Designing a nanobody against a UPF0102 protein

This site asks a binder to handle charge and grease side by side. On the target, the UPF0102 protein SAMN05444285_12210 from Bacteroidota, a helix mixes acidic, basic and hydrophobic side chains, and a nearby strand offers glutamates and backbone hydrogen-bonding groups. All structures and binding effects here are inferred by computation, not observed.

Target: MVSTRELGDIAEGLAQDYLRKLGYEIKATNWYHGHLELDIVAQDGNELVIVEVKARSGLRYEHPSEAVTNSKIKRIVEAADAYIIEHESELDTRFDVITVIFFQQGHELEHFKDAFYPTM

Starting nanobody: DVQLVESGGGLVQPGGSLRLSCAASGDTSNILAMGWYRQAPGKQRELVATILSDGSTYYADSVKGRFTISRDNAKNTVYLQMNSLRPEDTAVYYCNALVKKGGGLFVDYWGQGTLVTVSS

Folding the sequences together gives this model.
Amino acid sequence: MVSTRELGDIAEGLAQDYLRKLGYEIKATNWYHGHLELDIVAQDGNELVIVEVKARSGLRYEHPSEAVTNSKIKRIVEAADAYIIEHESELDTRFDVITVIFFQQGHELEHFKDAFYPTM
Amino acid sequence: DVQLVESGGGLVQPGGSLRLSCAASGDTSNILAMGWYRQAPGKQRELVATILSDGSTYYADSVKGRFTISRDNAKNTVYLQMNSLRPEDTAVYYCNALVKKGGGLFVDYWGQGTLVTVSS
């Protein structure tokens, strides 16, 4: 029996591999700046991509962007800004969500590009 | 479904070379990437190399410059040329295919694995 924390860790690894297999460059994983955290920072061509990873067991459900609260979005945007400043990035920034859905045998992955936008 | 069959594993001395092969069969029309993972005893499975349908490649830092992935599209076969092998490369090597299922879904298919042992 796998815990919720363990599923999340497995899902993050699967998402990283998926992005690499599609030609993204992984810039950082589990990036911390104070209390701020980003799951994956990647580059897709000329875009900096901030990826939030979600893990689920069972059935697929409604659009993942609806499952990311406004509070969480604000924290992700704040963390992304800190990353951009620290690394002096000049790339346009995109925010994606990857959901990994675990079944008894295997998993499926959903990738939602431009899942949300920063709001000030 | 996609079926993957690996071959080419074996015992080799440090500094030696091996070439792994992986043939894909079944419903291969939606394969986006093929590649290789490895798993050493007591360690997590890690991505080693992948080749995308457009021919671009990814290599893990630990193998960059020593391993070369290539593809024969006519045979739906990928190869991993492993040069300058080290004891740390000892692992079971698994062929992997990333397949797009439609509707934003992606699935990994796996071979059975082939053992590579690098030892005096």
């Amino acid at each position: 029996m796998v815990s919720t924390r363990e599923l999340g860790d497995i899902a993050e690894g699967l998402a990283q591999d998926y992005l690499r297999k599609l030609g993204y460059e992984i810039k950082a994983t589990n990036w911390y700046h104070g209390h701020l955290e980003l799951d994956i920072v990647a580059q897709d061509g000329n875009e900096l991509v901030i990826v939030e990873v979600k893990a689920r067991s069972g059935l697929r459900y409604e659009h993942p962007s609806e499952a990311v609260t406004n509070s969480k979005i604000k924290r992700i945007v704040e963390a992304a800004d800190a990353y951009i400043i620290e690394h002096e990035s000049e790339l346009d920034t995109r925010f994606d969500v990857i959901t990994v859905i675990f079944f008894q045998q295997g998993h499926e992955l959903e990738h939602f590009k431009d899942a949300f936008y920063p709001t000030m | 479904d996609v079926q993957l069959v690996e071959s080419g594993g074996g015992l080799v001395q440090p500094g030696g070379s091996l070439r792994l092969s992986c043939a894909a069969s079944g419903d291969t029309s939606n394969i986006l990437a093929m590649g290789w993972y490895r798993q050493a005893p007591g360690k997590q499975r890690e991505l080693v190399a992948t080749i995308l349908s457009d021919g671009s490649t990814y290599y893990a830092d630990s193998v960059k410059g020593r391993f070369t992935i290539s593809r024969d599209n006519a045979k739906n076969t990928v190869y991993l040329q492993m040069n300058s092998l080290r004891p740390e490369d000892t692992a079971v090597y698994y062929c992997n295919a990333l397949v797009k299922k439609g509707g934003g879904l992606f699935v990994d298919y796996w071979g059975q694995g082939t053992l590579v042992t690098v030892s005096s």

Numbering runs sequentially along each chain, without an antibody scheme. At the start, the binder's A33, Y37, T50, N96 and D108 surround target K21 on the helix, while its CDR3 follows the strand around target L109. Every replacement is in the binder, and each round is compared with the reference, the best design so far.

1. Q: Which better describes the D54S plus G104N variant: a stronger binder than the reference, or a weaker one? A: A far weaker one, by prediction. D54 in CDR2 has no steady contact, and G104 in CDR3 only grazes target L109, E110 and H111. The variant cannot be placed reliably on the target, so contacts cannot say which replacement is responsible. The starting design remains the reference.

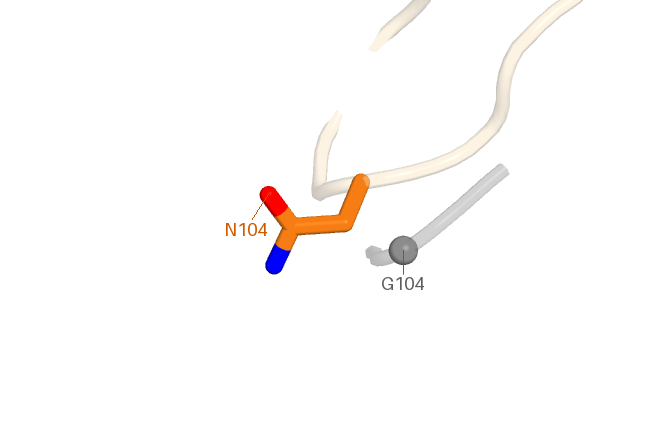
G104N, with the variant laid onto the earlier pose and no target residue near enough to draw; close-ups show old side chains gray, new ones orange and target residues blue. Each close-up shows one of several predicted models, with close polar atoms joined by dashes; the text goes by what most predictions agree on, which may be fewer bonds.

2. Q: Tighter or looser binding after L32I and V107R? A: Tighter, as modelled. In CDR3, V107 rests against target E108; arginine keeps that contact and adds a salt bridge. In CDR1, I32 touches target L22 more lightly than leucine does. Binder T50 also gains a hydrogen bond to the backbone of target K21, while binder D108 comes near the like-charged target D17. The salt bridge is a plausible cause, but neither replacement is tested alone. Both are carried forward.

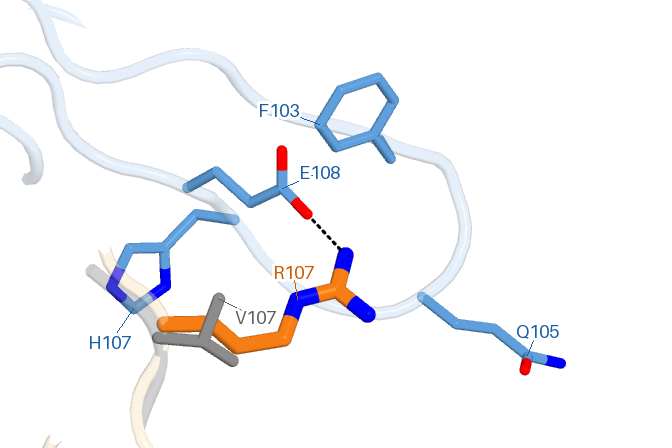
V107R with target F103, Q105, H107 and E108.

3. Q: I need a binder at least as good as the reference. Does M34N with F106Y clear that bar? A: Yes, and it is predicted to surpass it. Position 34 in CDR1 makes no steady contact either way. In CDR3, Y106 does what phenylalanine does, lying against target Y18 and L109 and bonding backbone to backbone with L109. Binder A33 and Y37 gain packing against target K21, so the benefit may be indirect. Both replacements join the reference, with credit unassigned.

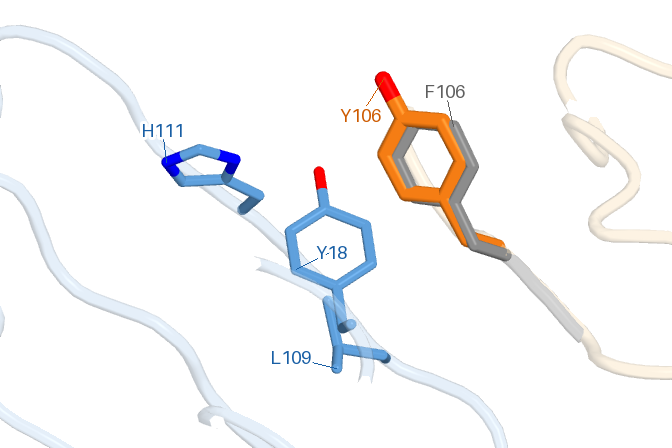
F106Y with target Y18, L109 and H111.

4. Q: In deciding what to keep, should we expect G104N alone to bind worse than the reference? A: No, it should bind better. Where glycine skims the strand, asparagine forms a backbone-to-backbone hydrogen bond with target H111 and nestles against H111 and F112. This probably extends the strand pairing, outweighing the packing lost between binder Y106 and target L109. The setback in round 1 may therefore reflect D54S or the earlier background. G104N is kept.

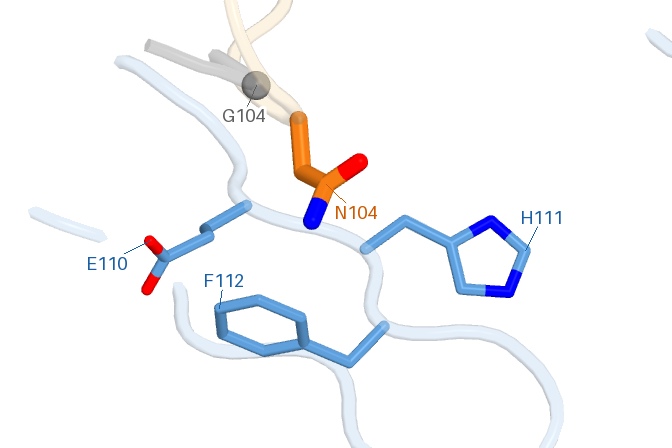
G104N with target E110, H111 and F112.

5. Q: Is the L52A plus K101L variant a stronger binder or a weaker one? A: Neither; it is predicted to bind equivalently. In CDR2, L52 leans on target L22, whereas alanine only brushes K21. In CDR3, leucine settles against target E108, which K101 hardly reaches in the reference. Gains and losses may offset, or both may be minor. The reference stays.

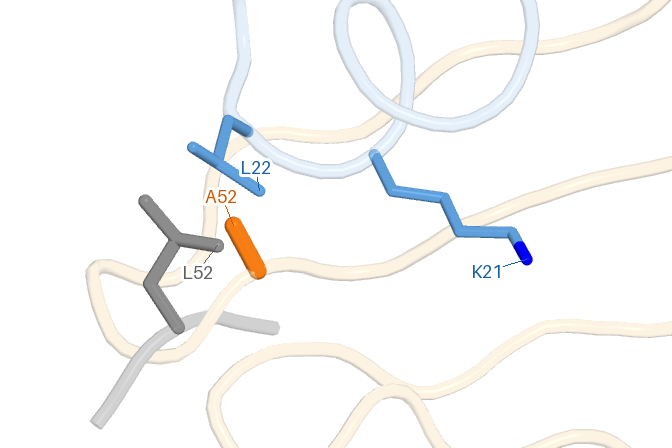
L52A with target K21 and L22.

6. Q: Tighter or looser after S56I? A: Neither, really, in the model. This CDR2 position has no steady target contact as serine or isoleucine, so the added hydrophobic surface apparently finds nothing to cover. It is not kept.

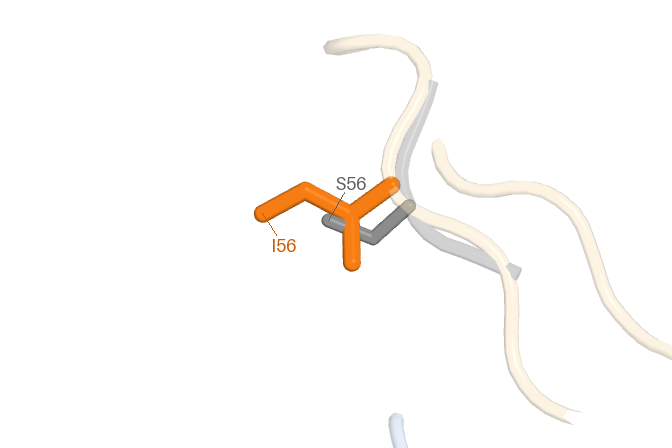
S56I, with no target residue near enough to draw.

7. Q: Does A33G with K101L at least match the reference? A: No, it is predicted to fall far short. The methyl group of A33 in CDR1 sits against target K21, and glycine loses that contact. Binder T50 also loses its hydrogen bond to K21, and binder L98 its packing there. L101 again meets target E108. Since K101L is tolerated in round 5, suspicion falls on A33G. Both are dropped.

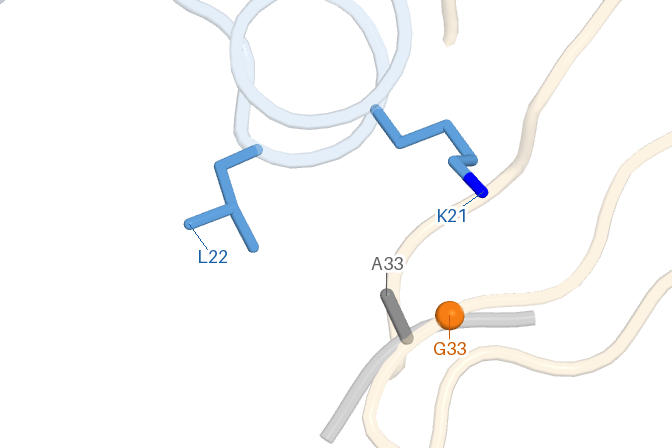
A33G with target K21 and L22.

8. Q: Should we expect I32V with L52A to bind worse? A: No, about the same as the reference. Alanine gives up the contact of L52 with target L22, while V32 fits against L22 more closely than isoleucine does. Binder T50 loses its bond to the target backbone here too, suggesting that bond is dispensable. The reference stands.

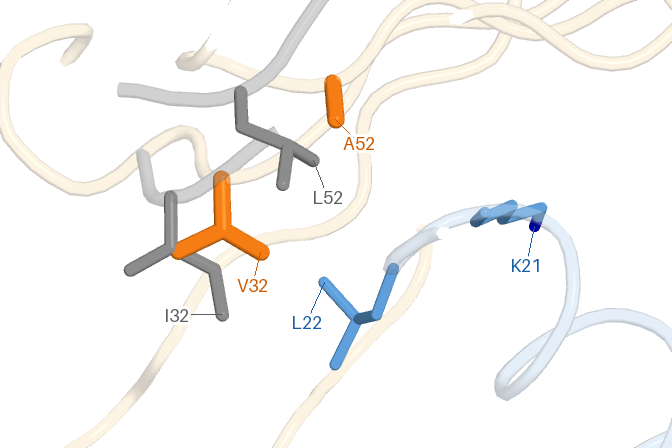
L52A and I32V with target K21 and L22.

9. Q: Stronger or weaker: which describes I32V with A33G? A: Far weaker, by prediction. Valine, like isoleucine, only grazes target L22, but G33 again leaves target K21 without its methyl neighbour. A33G is the replacement shared with round 7, which strengthens the case against it. Neither is kept.

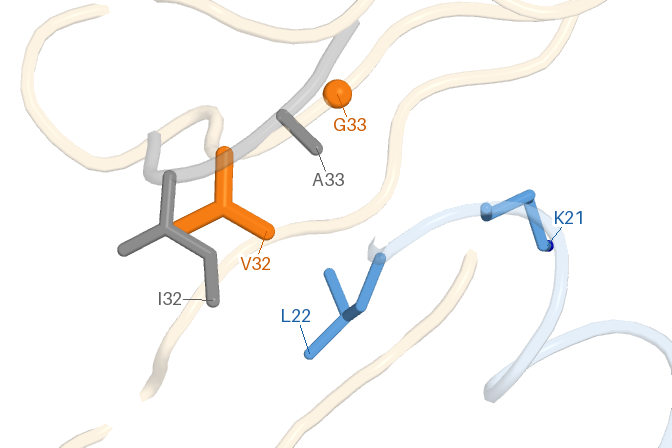
A33G and I32V with target K21 and L22.

10. Q: Tighter or looser after I32V alone? A: Neither, as computed. Shortening the side chain by one carbon removes a faint contact with target L22, which seems to contribute little. The reference keeps I32.

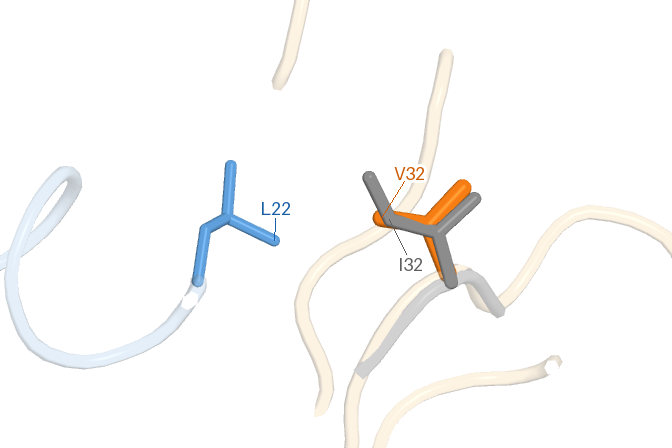
I32V with target L22.

11. Q: Is I32V with S56I at least as good as the reference? A: Yes, it is predicted to match it. The light touch of I32 on target L22 disappears, and position 56 stays clear of the target. Two individually neutral replacements remain neutral together, and neither is adopted.

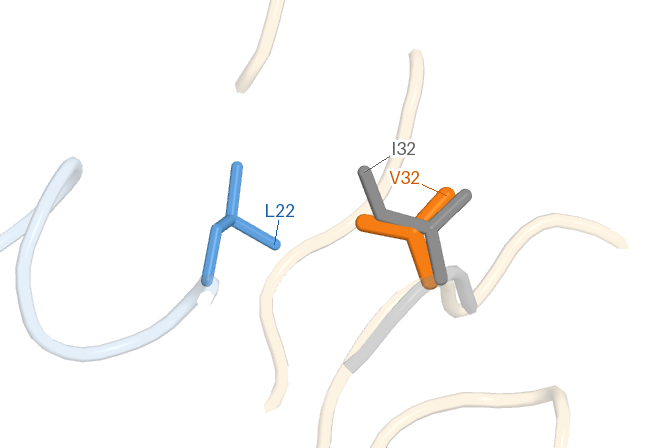
I32V with target L22.

12. Q: Should L52A on its own be expected to bind worse? A: No, about the same. Binder positions 52 and 98 lose their packing against target L22, but binder I32 moves against it, and binder L47 and Y58 gain contact with target D17 and R20, respectively. This redistribution may be why the smaller residue is tolerated. The reference keeps L52.

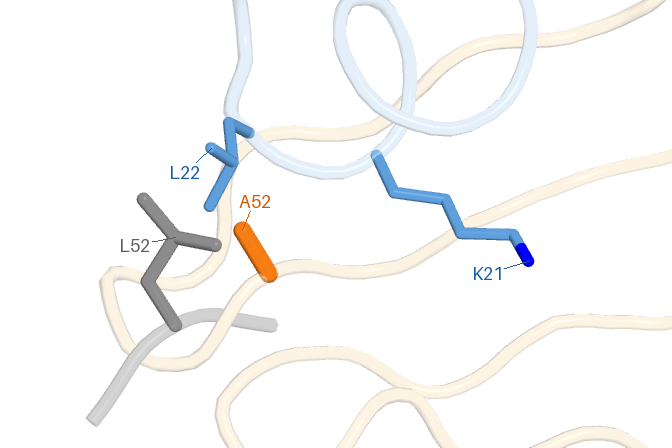
L52A with target K21 and L22.

13. Q: Does L52A with S56I make a stronger binder or a weaker one? A: Neither; predicted binding is equivalent. Contacts shift as in round 12, and I56 now just reaches target G23, in a loop beyond the helix. So slight a touch seems to add nothing, and the reference holds.

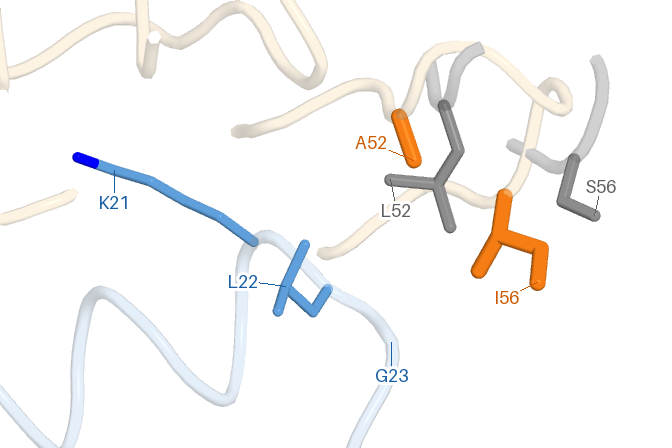
L52A and S56I with target K21, L22 and G23.

14. Q: Tighter or looser after A33G alone? A: Looser, in the model. The contact with target K21 vanishes and no other contact changes, so the replacement carries its own cost. The methyl probably fills space beside the lysine's hydrocarbon stem, and glycine may also make CDR1 more flexible. A33 stays.

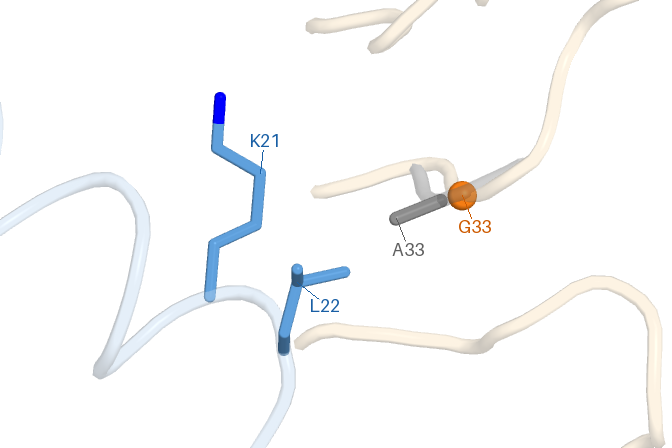
A33G with target K21 and L22.

15. Q: Does K101L alone meet the standard of the reference? A: Yes, it is predicted to match it. Leucine lies against target E108 where lysine makes only glancing contact. Binder R107 already pairs with that glutamate, which may make the lysine's charge expendable. With no gain, K101 stays.

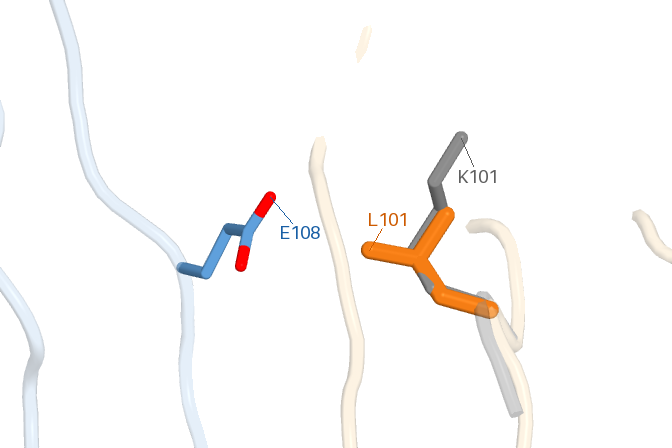
K101L with target E108.

16. Q: Should we expect D108E to bind worse? A: Yes, worse than the reference. At this CDR3 position, aspartate and glutamate both form a salt bridge with target K21 and both lie near the acidic target D17. The contacts do not explain the difference; perhaps the extra methylene positions the charge less well. D108 is retained.

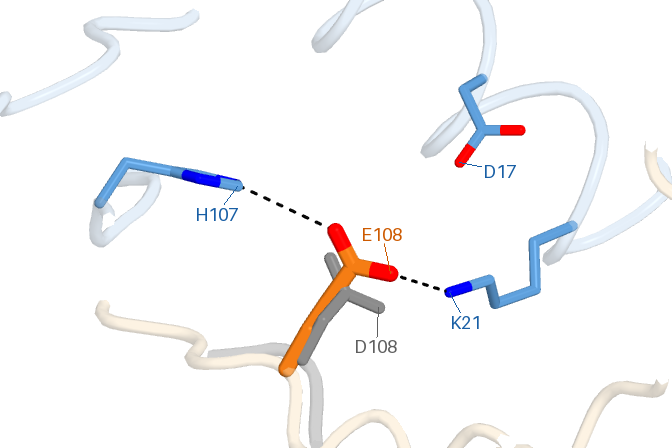
D108E with target D17, K21 and H107.

17. Q: Stronger or weaker with A33G and S56I together? A: Weaker, by prediction. G33 loses the contact with target K21, and I56 offers no steady contact in return. The result resembles A33G alone; why rounds 7 and 9 fall further is unclear. The reference is unchanged.

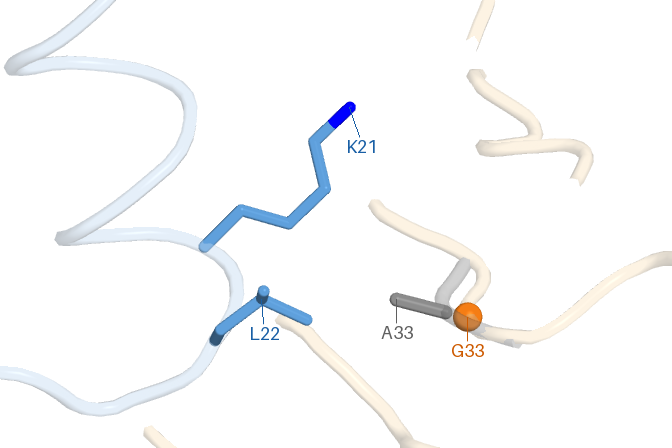
A33G with target K21 and L22.

18. Q: Tighter or looser after I32D and L52F? A: Far looser, as modelled. In the reference, I32 grazes target L22 and L52 presses against it; the variant yields no dependable bound arrangement. A charge beside that leucine could be costly, or the phenyl ring could crowd it, but the effects cannot be separated. Both are dropped.

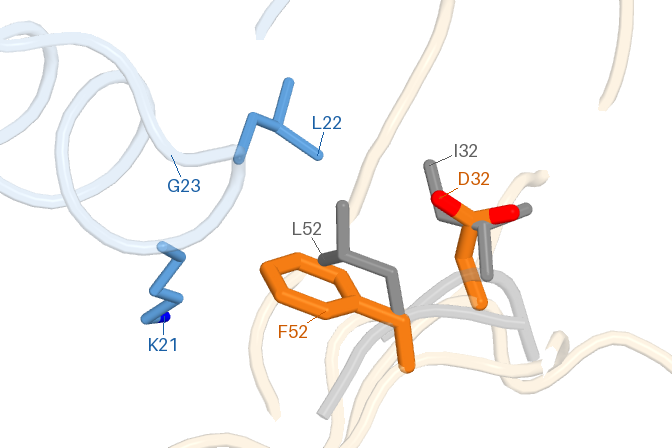
L52F and I32D with target K21, L22 and G23.

19. Q: Is D108M at least as good as the reference? A: No, it is predicted to fall far short. Methionine would remove the repulsion from target D17, but cannot form the salt bridge to target K21, and the variant finds no reliable placement. Together with round 16, this suggests that both the charge and the length of aspartate matter. D108 stays.

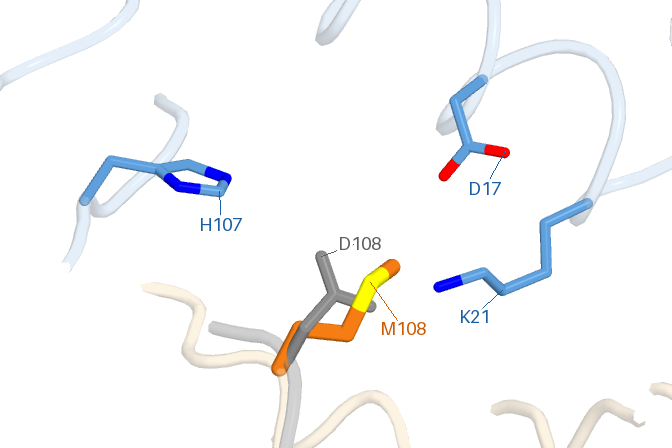
D108M, with the variant laid onto the earlier pose, beside target D17, K21 and H107.

The best design overall comes from round 4 and carries L32I, M34N, G104N, F106Y and V107R. It is predicted to bind far better than the start, with a confidently modelled interface.

Final nanobody: DVQLVESGGGLVQPGGSLRLSCAASGDTSNIIANGWYRQAPGKQRELVATILSDGSTYYADSVKGRFTISRDNAKNTVYLQMNSLRPEDTAVYYCNALVKKGGNLYRDYWGQGTLVTVSS

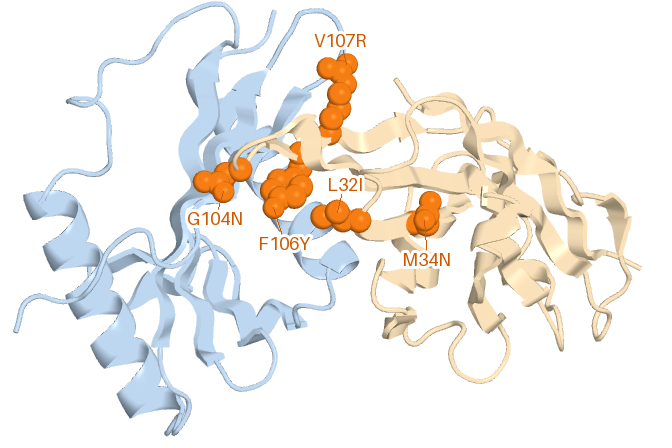
The final complex, with the target pale blue, the binder pale orange and side chains that differ from the start as orange spheres.

What does this target want? The predictions favor enclosing target K21, with binder A33 against its side chain and a short acid, D108, pairing with its charge. Binder Y37, T50, N96 and L98 complete that enclosure, though they are never varied. Along the target strand, the predictions favor backbone pairing through CDR3, with asparagine at 104 against target H111 and F112. The best design also has an aromatic ring at 106 against target Y18 and arginine at 107 facing target E108, although neither replacement is tested alone.

The edges appear more forgiving: binder position 32 accepts valine, 52 alanine, 56 isoleucine and 101 leucine, all without predicted gain. The predictions argue against glycine at 33, glutamate or methionine at 108, and the pairing of aspartate at 32 with phenylalanine at 52. D54S, tried only in a pair that fares far worse, warrants caution.